Side-chain swaps in a nanobody against a Zn-ribbon motif protein

The target is a Zn-ribbon motif protein: MAKPNKKGPSRTVDVFCAKCKAQLFKYRKGGKGALIKCFKERIVEDNTKIPCTCPECGQIFARDTLVRGAPAFKMVGGKVTFK

The starting nanobody, numbered sequentially along its chain: EVQLVESGGGLVQPGGSLRLSCAASGRTSSIIMMAWYRQAPGKGRELVAGIDTNGRKLYADSVKGRFTISRDNAKNTLYLQMNSLRPEDTAVYYCVAWAESPDSESSGYVEITDYWGQGTLVTVSS

Backbone model:
Amino acid sequence: MAKPNKKGPSRTVDVFCAKCKAQLFKYRKGGKGALIKCFKERIVEDNTKIPCTCPECGQIFARDTLVRGAPAFKMVGGKVTFK
Amino acid sequence: EVQLVESGGGLVQPGGSLRLSCAASGRTSSIIMMAWYRQAPGKGRELVAGIDTNGRKLYADSVKGRFTISRDNAKNTLYLQMNSLRPEDTAVYYCVAWAESPDSESSGYVEITDYWGQGTLVTVSS
């Protein structure tokens, strides 16, 4: 598949609601460590209906924001898991 | 701190309508989203509908087309219009608000606190 970034993130993680285990989105993760911020351009297969909100249980897991002008989610601690 | 008080529950016949209200007070400017949940006897709480500060709405599949969530920001009041009520809508309905903690992050995470009302009973029965 063609990607807009020739050296962009090479791995995709599945991101889940920590409370109800619903899959929220897939994310092209560029590094190790926690998901503190998620750039919207790296989100694949977004399952949410209201941004930052679990569509199954209503848990808010992030805030919609800009990081240096780029649309992003700033994550709420402990509300998601990923694998 | 946010306080939530629900009202408008009661007994209604199948096919009838009710409008629930939830008055919010306290630090309401920190609220980023509000929702209605319900809990039927012997079941867990389930999301019914949610609304964010931009008016974007979310509904459970079981209530789509019958229930409408709305918010009056001037009165800090959340509403749930429930039409075409069915016996399976019988539950205690809870108002919920999520508020962002002021300047709480040193790790880059957001801190959000949820506040719950005490609930209002809706009974749909012949």
């Amino acid at each position: 598949m063609a990607k807009p970034n020739k050296k962009g993130p090479s791995r995709t993680v599945d991101v889940f609601c920590a409370k109800c285990k619903a899959q929220l989105f897939k994310y092209r993760k560029g590094g190790k460590g926690a998901l503190i911020k998620c750039f919207k351009e790296r989100i694949v297969e977004d399952n949410t209906k209201i941004p930052c909100t679990c569509p199954e249980c209503g848990q808010i897991f992030a805030r919609d924001t800009l990081v240096r002008g780029a649309p992003a989610f700033k994550m709420v601690g402990g509300k998601v898991t990923f694998k | 701190e946010v306080q939530l008080v629900e009202s408008g529950g009661g007994l209604v016949q199948p096919g009838g309508s009710l409008r629930l209200s939830c008055a919010a007070s306290g630090r309401t400017s920190s609220i980023i989203m509000m929702a209605w949940y319900r809990q039927a006897p012997g079941k867990g709480r389930e999301l019914v509908a949610g609304i964010d500060t931009n008016g974007r709405k979310l509904y459970a599949d079981s209530v789509k087309g019958r229930f409408t969530i709305s918010r009056d920001n001037a009165k800090n009041t959340l509403y749930l219009q429930m039409n075409s009520l069915r016996p399976e809508d019988t539950a205690v309905y809870y108002c919920v608000a999520w508020a962002e903690s002021p300047d709480s992050e040193s790790s880059g995470y957001v801190e959000i606190t949820d506040y719950w009302g005490q609930g209002t009973l809706v009974t749909v029965s012949s």

All structures and outcomes here come from computation, and none was measured in an experiment.

The first mutant makes two swaps in the nanobody's CDR2, R to L at position 56 and L to I at position 58, and is predicted to be deleterious. In the starting design, R56 rests against the target's P51, and L58 against its K49, I50 and P55. The mutant cannot be placed reliably on the target. Either swap could spoil the fit to this loop, and the starting design remains the template.

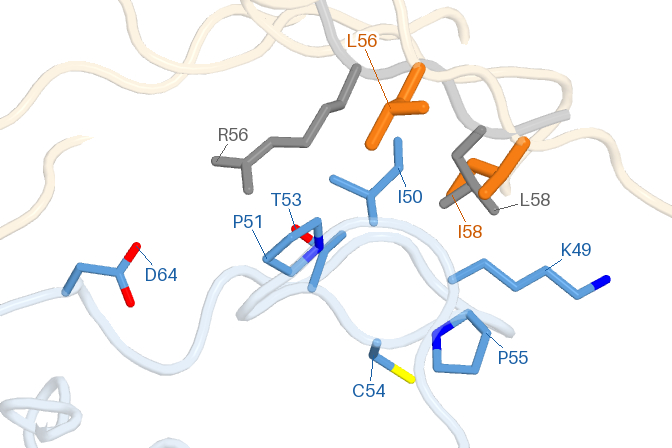
The swaps R to L at 56 and L to I at 58, with old side chains in gray, new ones in orange and target residues, including K49, I50, P51 and P55, in blue. Here and below, any dashes link polar atoms that lie close in one sampled model; some don't hold up in repeat predictions, and the text doesn't count them.

With W to D at position 98, in CDR3, predicted affinity decreases. The tryptophan lies against the target's I60, and with aspartate no dependable binding mode emerges. A short, charged side chain is probably a poor neighbor for that hydrophobic residue, so the template keeps W98.

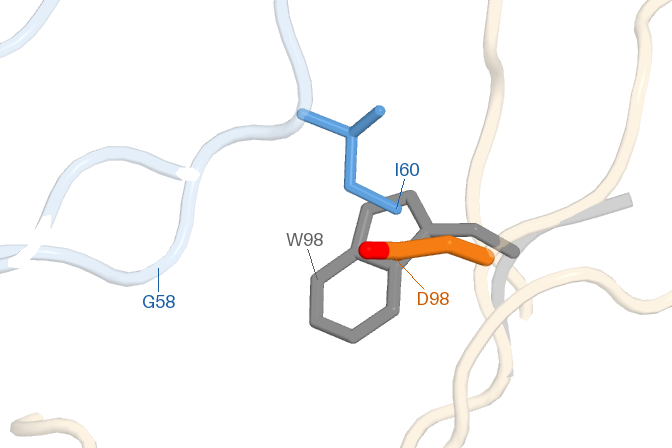
W to D at 98, overlaid on the template's pose, with target G58 and I60.

Swapping Y to T at position 59, in CDR2, is predicted to be neutral. Neither side chain makes a consistent contact with the target, which would explain the indifference. The swap is not kept.

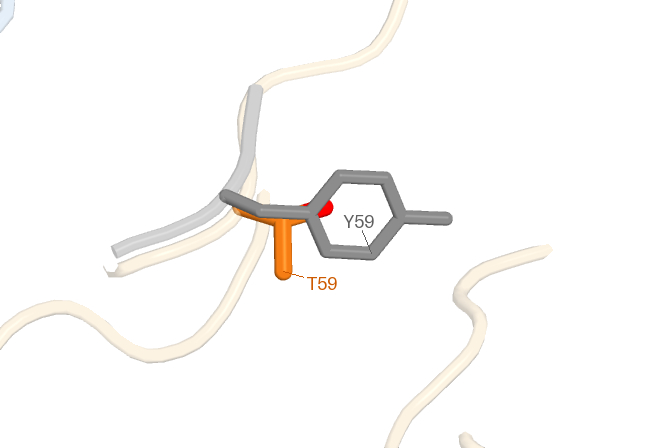
Y to T at 59, with no target residue near enough to draw.

A mutant combining I to V at position 32 and E to R at position 100 comes out behind in the prediction and is dropped. In the template, I32 of CDR1 touches the target's I60 and R63, while E100 of CDR3 forms a salt bridge with that same arginine. The mutant has no trustworthy pose. Putting a positive charge opposite R63 is a plausible cause, though trimming I32 may also contribute.

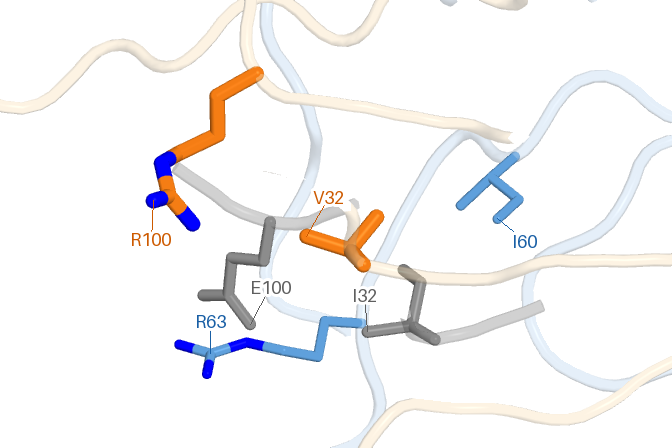
I to V at 32 and E to R at 100, with target I60 and R63.

On swapping G to I at position 108, in CDR3, predicted affinity increases greatly. The glycine only grazes the target's I36 and K74, whereas isoleucine settles against I36. Nearby, the binder's S104 and S107 gain backbone hydrogen bonds to K74. The branched side chain probably both covers a hydrophobic spot and restrains a loop that glycine leaves flexible. This mutant becomes the template.

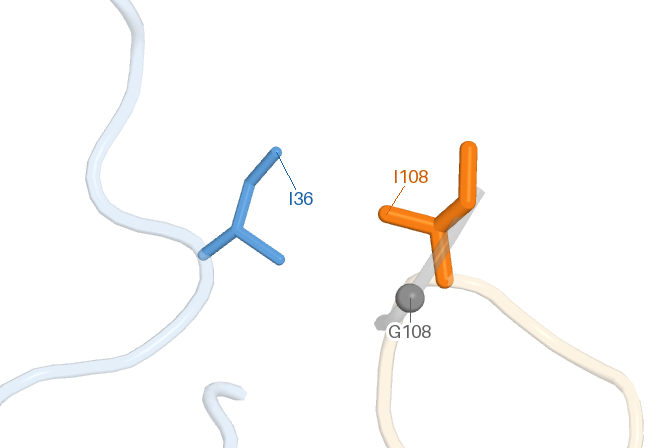
G to I at 108, with target I36.

Pairing K to L at position 57 with Y to V at position 109 is predicted to be strongly deleterious. K57 in CDR2 only brushes the target's I50, but Y109 in CDR3 spreads across its I36, M75, V76 and G77. No convincing complex is found. Valine could hardly cover the same surface as the aromatic ring, making it the likelier culprit, although the swaps are not tested apart. Neither is retained.

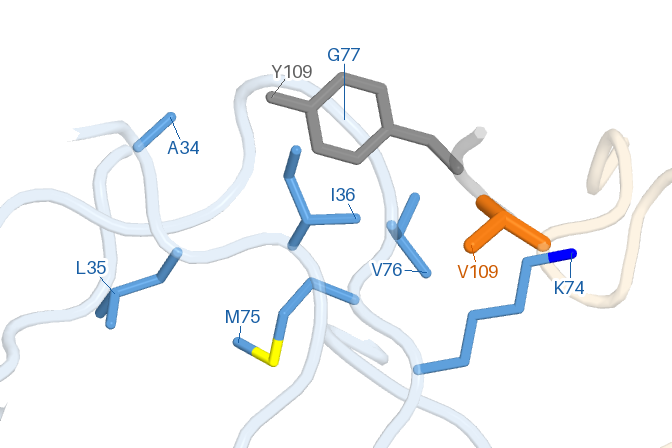
Y to V at 109, overlaid on the template's pose, with target residues including I36, M75, V76 and G77.

The next mutant has K to T at position 57 and V to A at position 110, and it comes out ahead in the prediction. T57 stays at the fringe of the target's I50. A110 keeps the main-chain hydrogen bond to the target's M75 and still nestles against R63, K74 and V76, while giving up valine's packing with M75. The binder's E100 now also lies closely against R63. A smaller residue at 110 may let that pair settle together, but the credit cannot be divided between the swaps. Both enter the template.

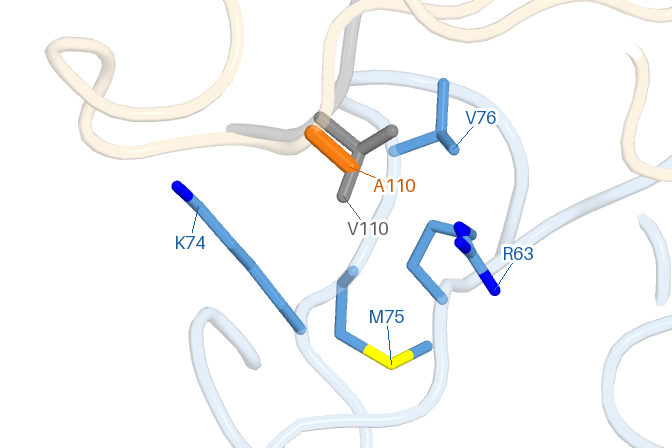
V to A at 110, with target R63, K74, M75 and V76.

Changing W to Q at position 98 is predicted to be beneficial. Glutamine preserves the contact with the target's I60 and adds hydrogen bonds to Q59 and to the backbone of G58 and I60. This loop evidently offers polar partners that tryptophan leaves unused. Unlike aspartate, glutamine is uncharged, reaches farther and can donate as well as accept hydrogen bonds, which may explain their opposite outcomes. Q98 is carried forward.

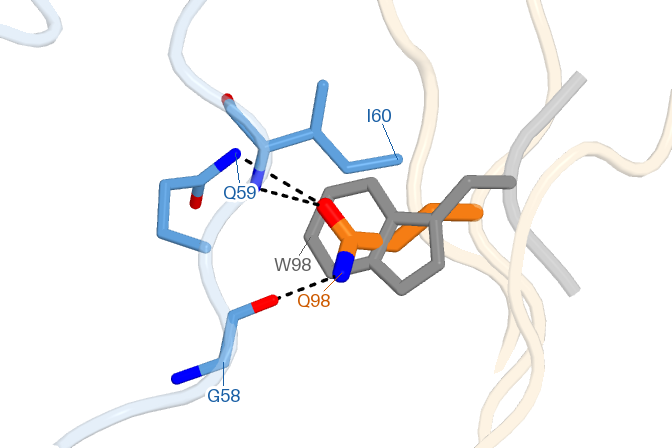
W to Q at 98, with target G58, Q59 and I60.

With M to L at position 33 and E to D at position 100, predicted affinity decreases sharply. In the template, M33 of CDR1 sits against the target's T53 and I60, and E100 both leans on R63 and pairs with its charge. The mutant's placement is too uncertain to read contacts from. Aspartate keeps the charge but is a methylene shorter, so it may reach R63 poorly, though this pair alone cannot assign the blame. The template stands.

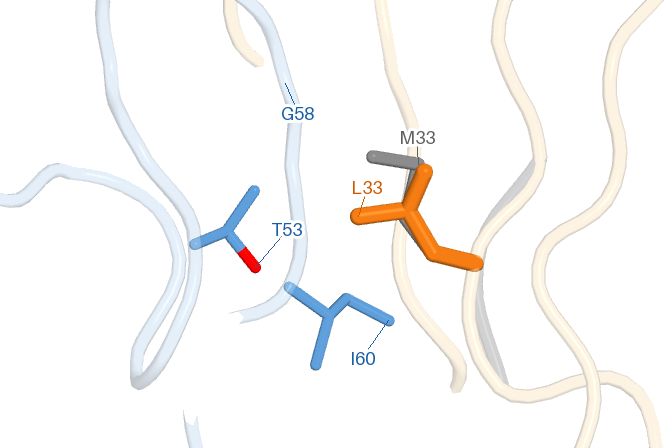
M to L at 33, overlaid on the template's pose, with target T53, G58 and I60.

A mutant carrying T to M at position 57 and E to Q at position 100 comes out far behind in the prediction. It has no reliable pose and is set aside. T57 has only a glancing contact with the target's I50, so suspicion falls mainly on position 100, where glutamine keeps the length of glutamate but lacks the charge for a salt bridge to R63. An effect of the methionine cannot be excluded.

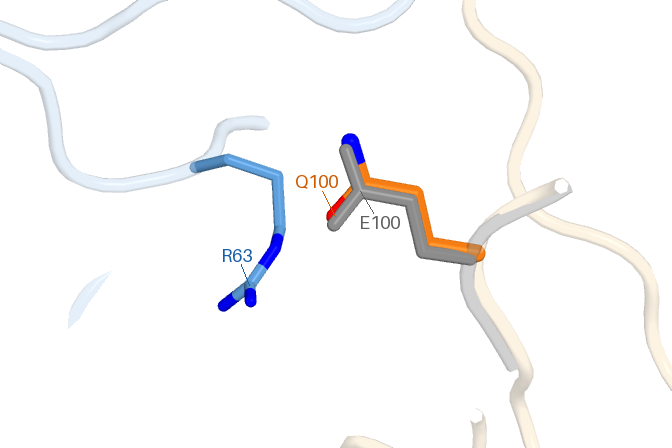
E to Q at 100, overlaid on the template's pose, with target R63.

The swap of S to T at position 104, in CDR3, is predicted to be deleterious. The backbone hydrogen bond to the target's K74 survives, while over in CDR2 the binder's L58 loses touch with the target's P55. These contacts do not clearly explain the cost. Serine stays.

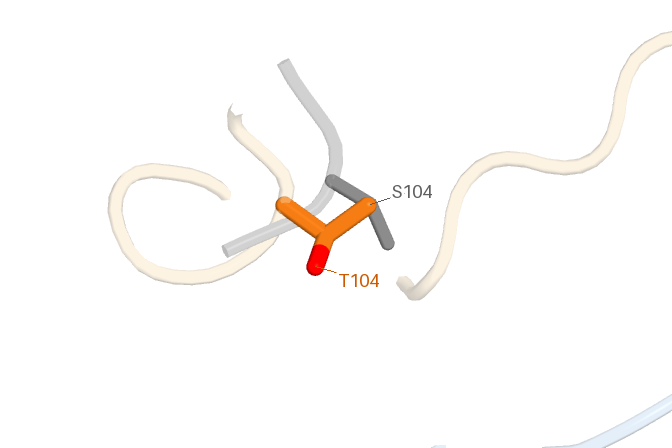
S to T at 104, with no target residue close enough to show.

Predicted affinity is essentially unchanged by E to S at position 105. In the current template the glutamate only skims the target's K74, and serine does the same, so the charge seems to add little. The contact between binder L58 and target P55 disappears here too, suggesting that its loss need not be costly. The template keeps E105.

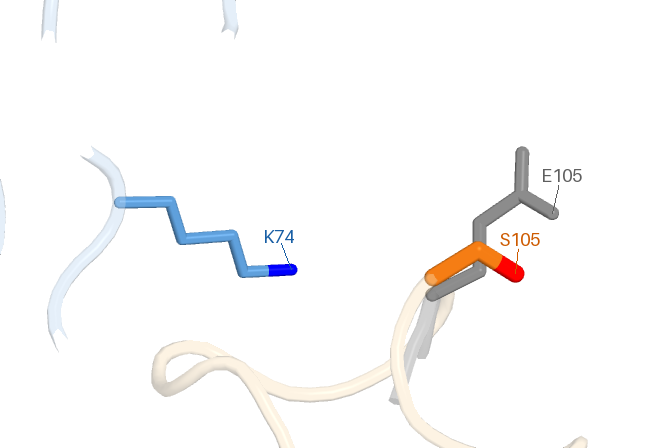
E to S at 105, with target K74.

The mutant with N to S at position 54 comes out level in the prediction. Neither residue engages the target steadily from this CDR2 position, so there seems little to gain or lose, and the swap is not adopted.

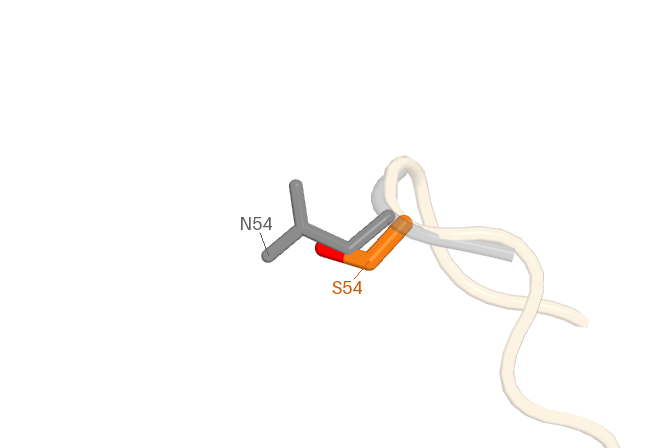
N to S at 54, with no target residue within drawing range.

Swapping A to Y at position 110 decreases predicted affinity. Tyrosine holds on to alanine's contacts, including the main-chain hydrogen bond with the target's M75, and even reaches A62. However, the binder's I32 and E100 both lose their packing against the target's R63, and the salt bridge breaks. The ring appears to crowd the arginine away from its partners, at a cost that the added contact does not repay. A110 remains.

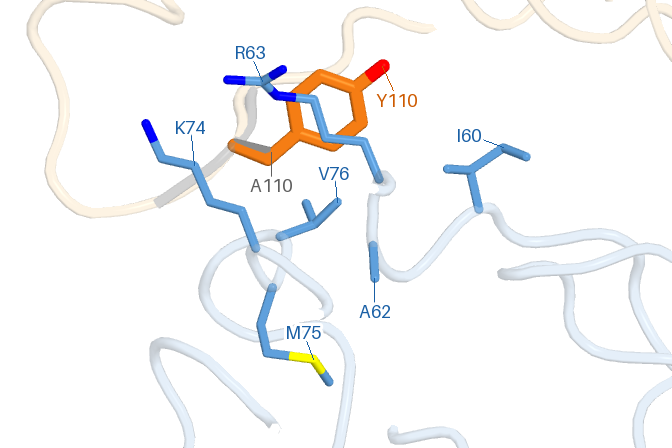
A to Y at 110, with target I60, A62, R63, K74, M75 and V76.

Together, R to I at position 56 and Y to Q at position 109 are predicted to be highly deleterious. The swaps remove the arginine that meets the target's P51 and the ring that covers its I36 and M75 through G77, and no credible docking results. Each position has now changed in two unfavorable pairs, which hints that the original residues matter without isolating either. Both originals stay.

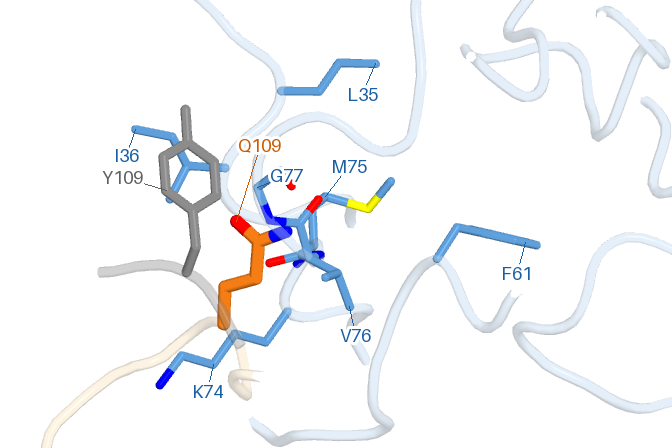
Y to Q at 109, overlaid on the template's pose, with target residues including I36, M75, V76 and G77.

With L to R at position 58 and S to P at position 104, the mutant falls far behind in the prediction and is discarded. In the template, L58 lies against the target's I50 and P55, and S104 makes a backbone hydrogen bond to K74. The new complex is poorly defined. Arginine would bring charge onto a nonpolar patch, and proline could distort the CDR3 backbone, so either might be responsible.

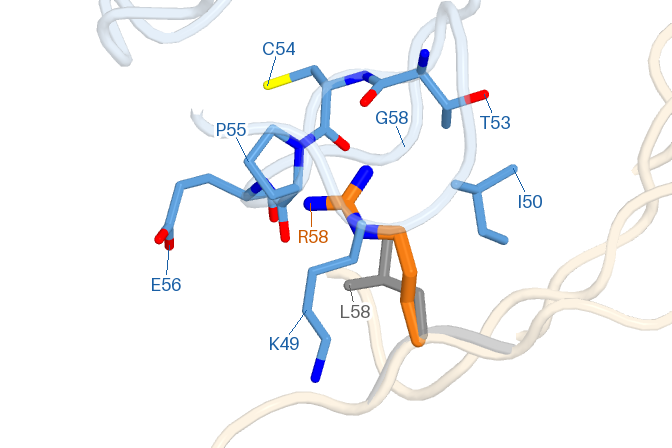
L to R at 58, overlaid on the template's pose, with target residues including K49, I50 and P55.

Combining M to L at position 33 with S to R at position 106 increases predicted affinity. L33 keeps the contact with the target's I60 and trades T53 for I50, placing it against two hydrophobic side chains. Position 106 has no lasting target contact before or after, and the binder's L58 slips off the target's P55. The contacts point toward leucine as the source of the gain, though an indirect effect of R106 is possible. The result also suggests that D100 was the main liability when paired with L33 earlier. Both new swaps join the template.

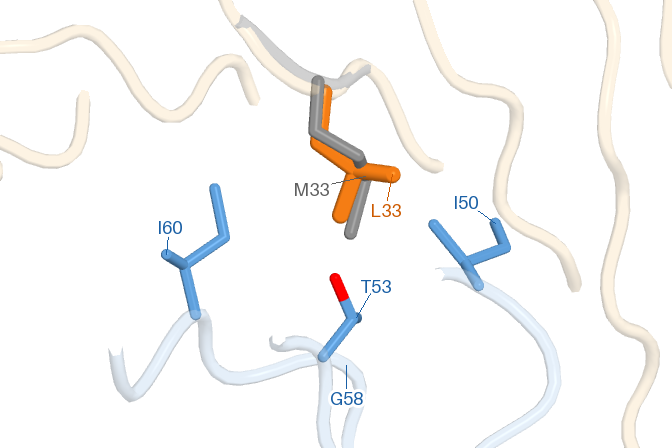
M to L at 33, with target I50, T53, G58 and I60.

The swap of G to D at position 50, in the binder's CDR2, is predicted to be severely deleterious. Glycine makes only marginal contact with the target's I50, and the aspartate mutant finds no well-defined position on the target. There is probably little room here for a side chain, especially a charged one beside a hydrophobic residue. Glycine is retained.

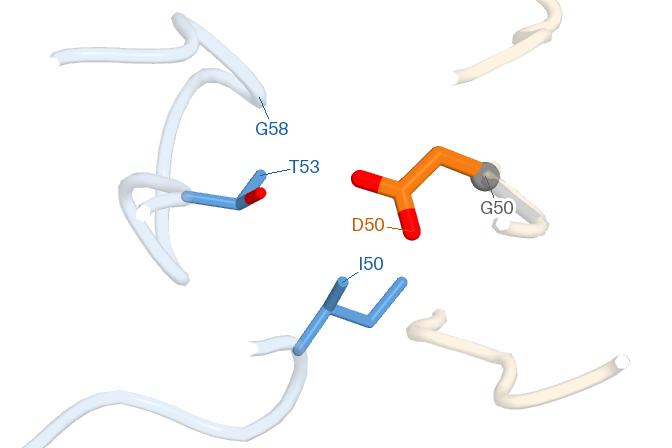
G to D at binder position 50, overlaid on the template's pose, with target I50, T53 and G58.

The best design overall carries L33, T57, Q98, R106, I108 and A110. It comes out far ahead of the starting nanobody in the prediction, with a confidently modelled interface.

Its sequence is: EVQLVESGGGLVQPGGSLRLSCAASGRTSSIILMAWYRQAPGKGRELVAGIDTNGRTLYADSVKGRFTISRDNAKNTLYLQMNSLRPEDTAVYYCVAQAESPDSERSIYAEITDYWGQGTLVTVSS

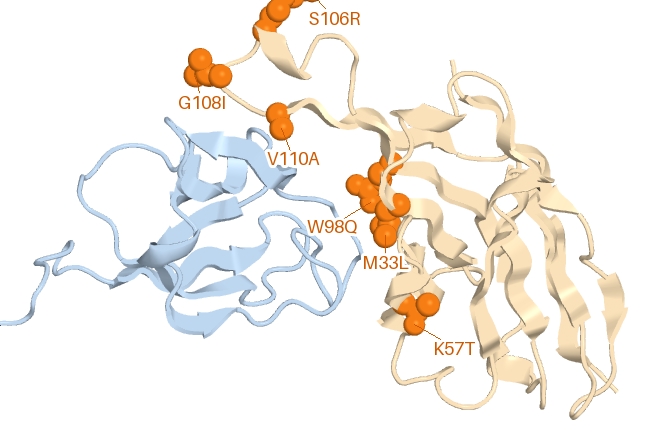
The whole final complex, with the target in pale blue, the binder in pale orange and the side chains that differ from the start as orange spheres.

For this target, the predictions favor a CDR3 that follows the stretch from K74 to G77, with backbone hydrogen bonds involving binder positions 104, 107 and 110. The clearest single gain comes from a hydrophobic isoleucine at 108 against the target's I36, and a broad aromatic residue at 109 appears to complete that patch. Position 110 is best kept small, apparently leaving the target's R63 free to meet the binder's I32 and E100. The paired swaps suggest that both the length and the charge of that glutamate matter.

Along the target's loop from I50 to I60, the predictions favor a neutral, hydrogen-bonding glutamine at binder position 98 and, less certainly, leucines at 33 and 58 with arginine at 56. The nanobody's framework also contributes, with Y37 and L47 meeting the target's C57, though neither is varied. The predictions disfavor aspartate at 50 or 98, a bulky ring at 110 and threonine at 104, and they are largely indifferent to the swaps tried at 54, 59 and 105.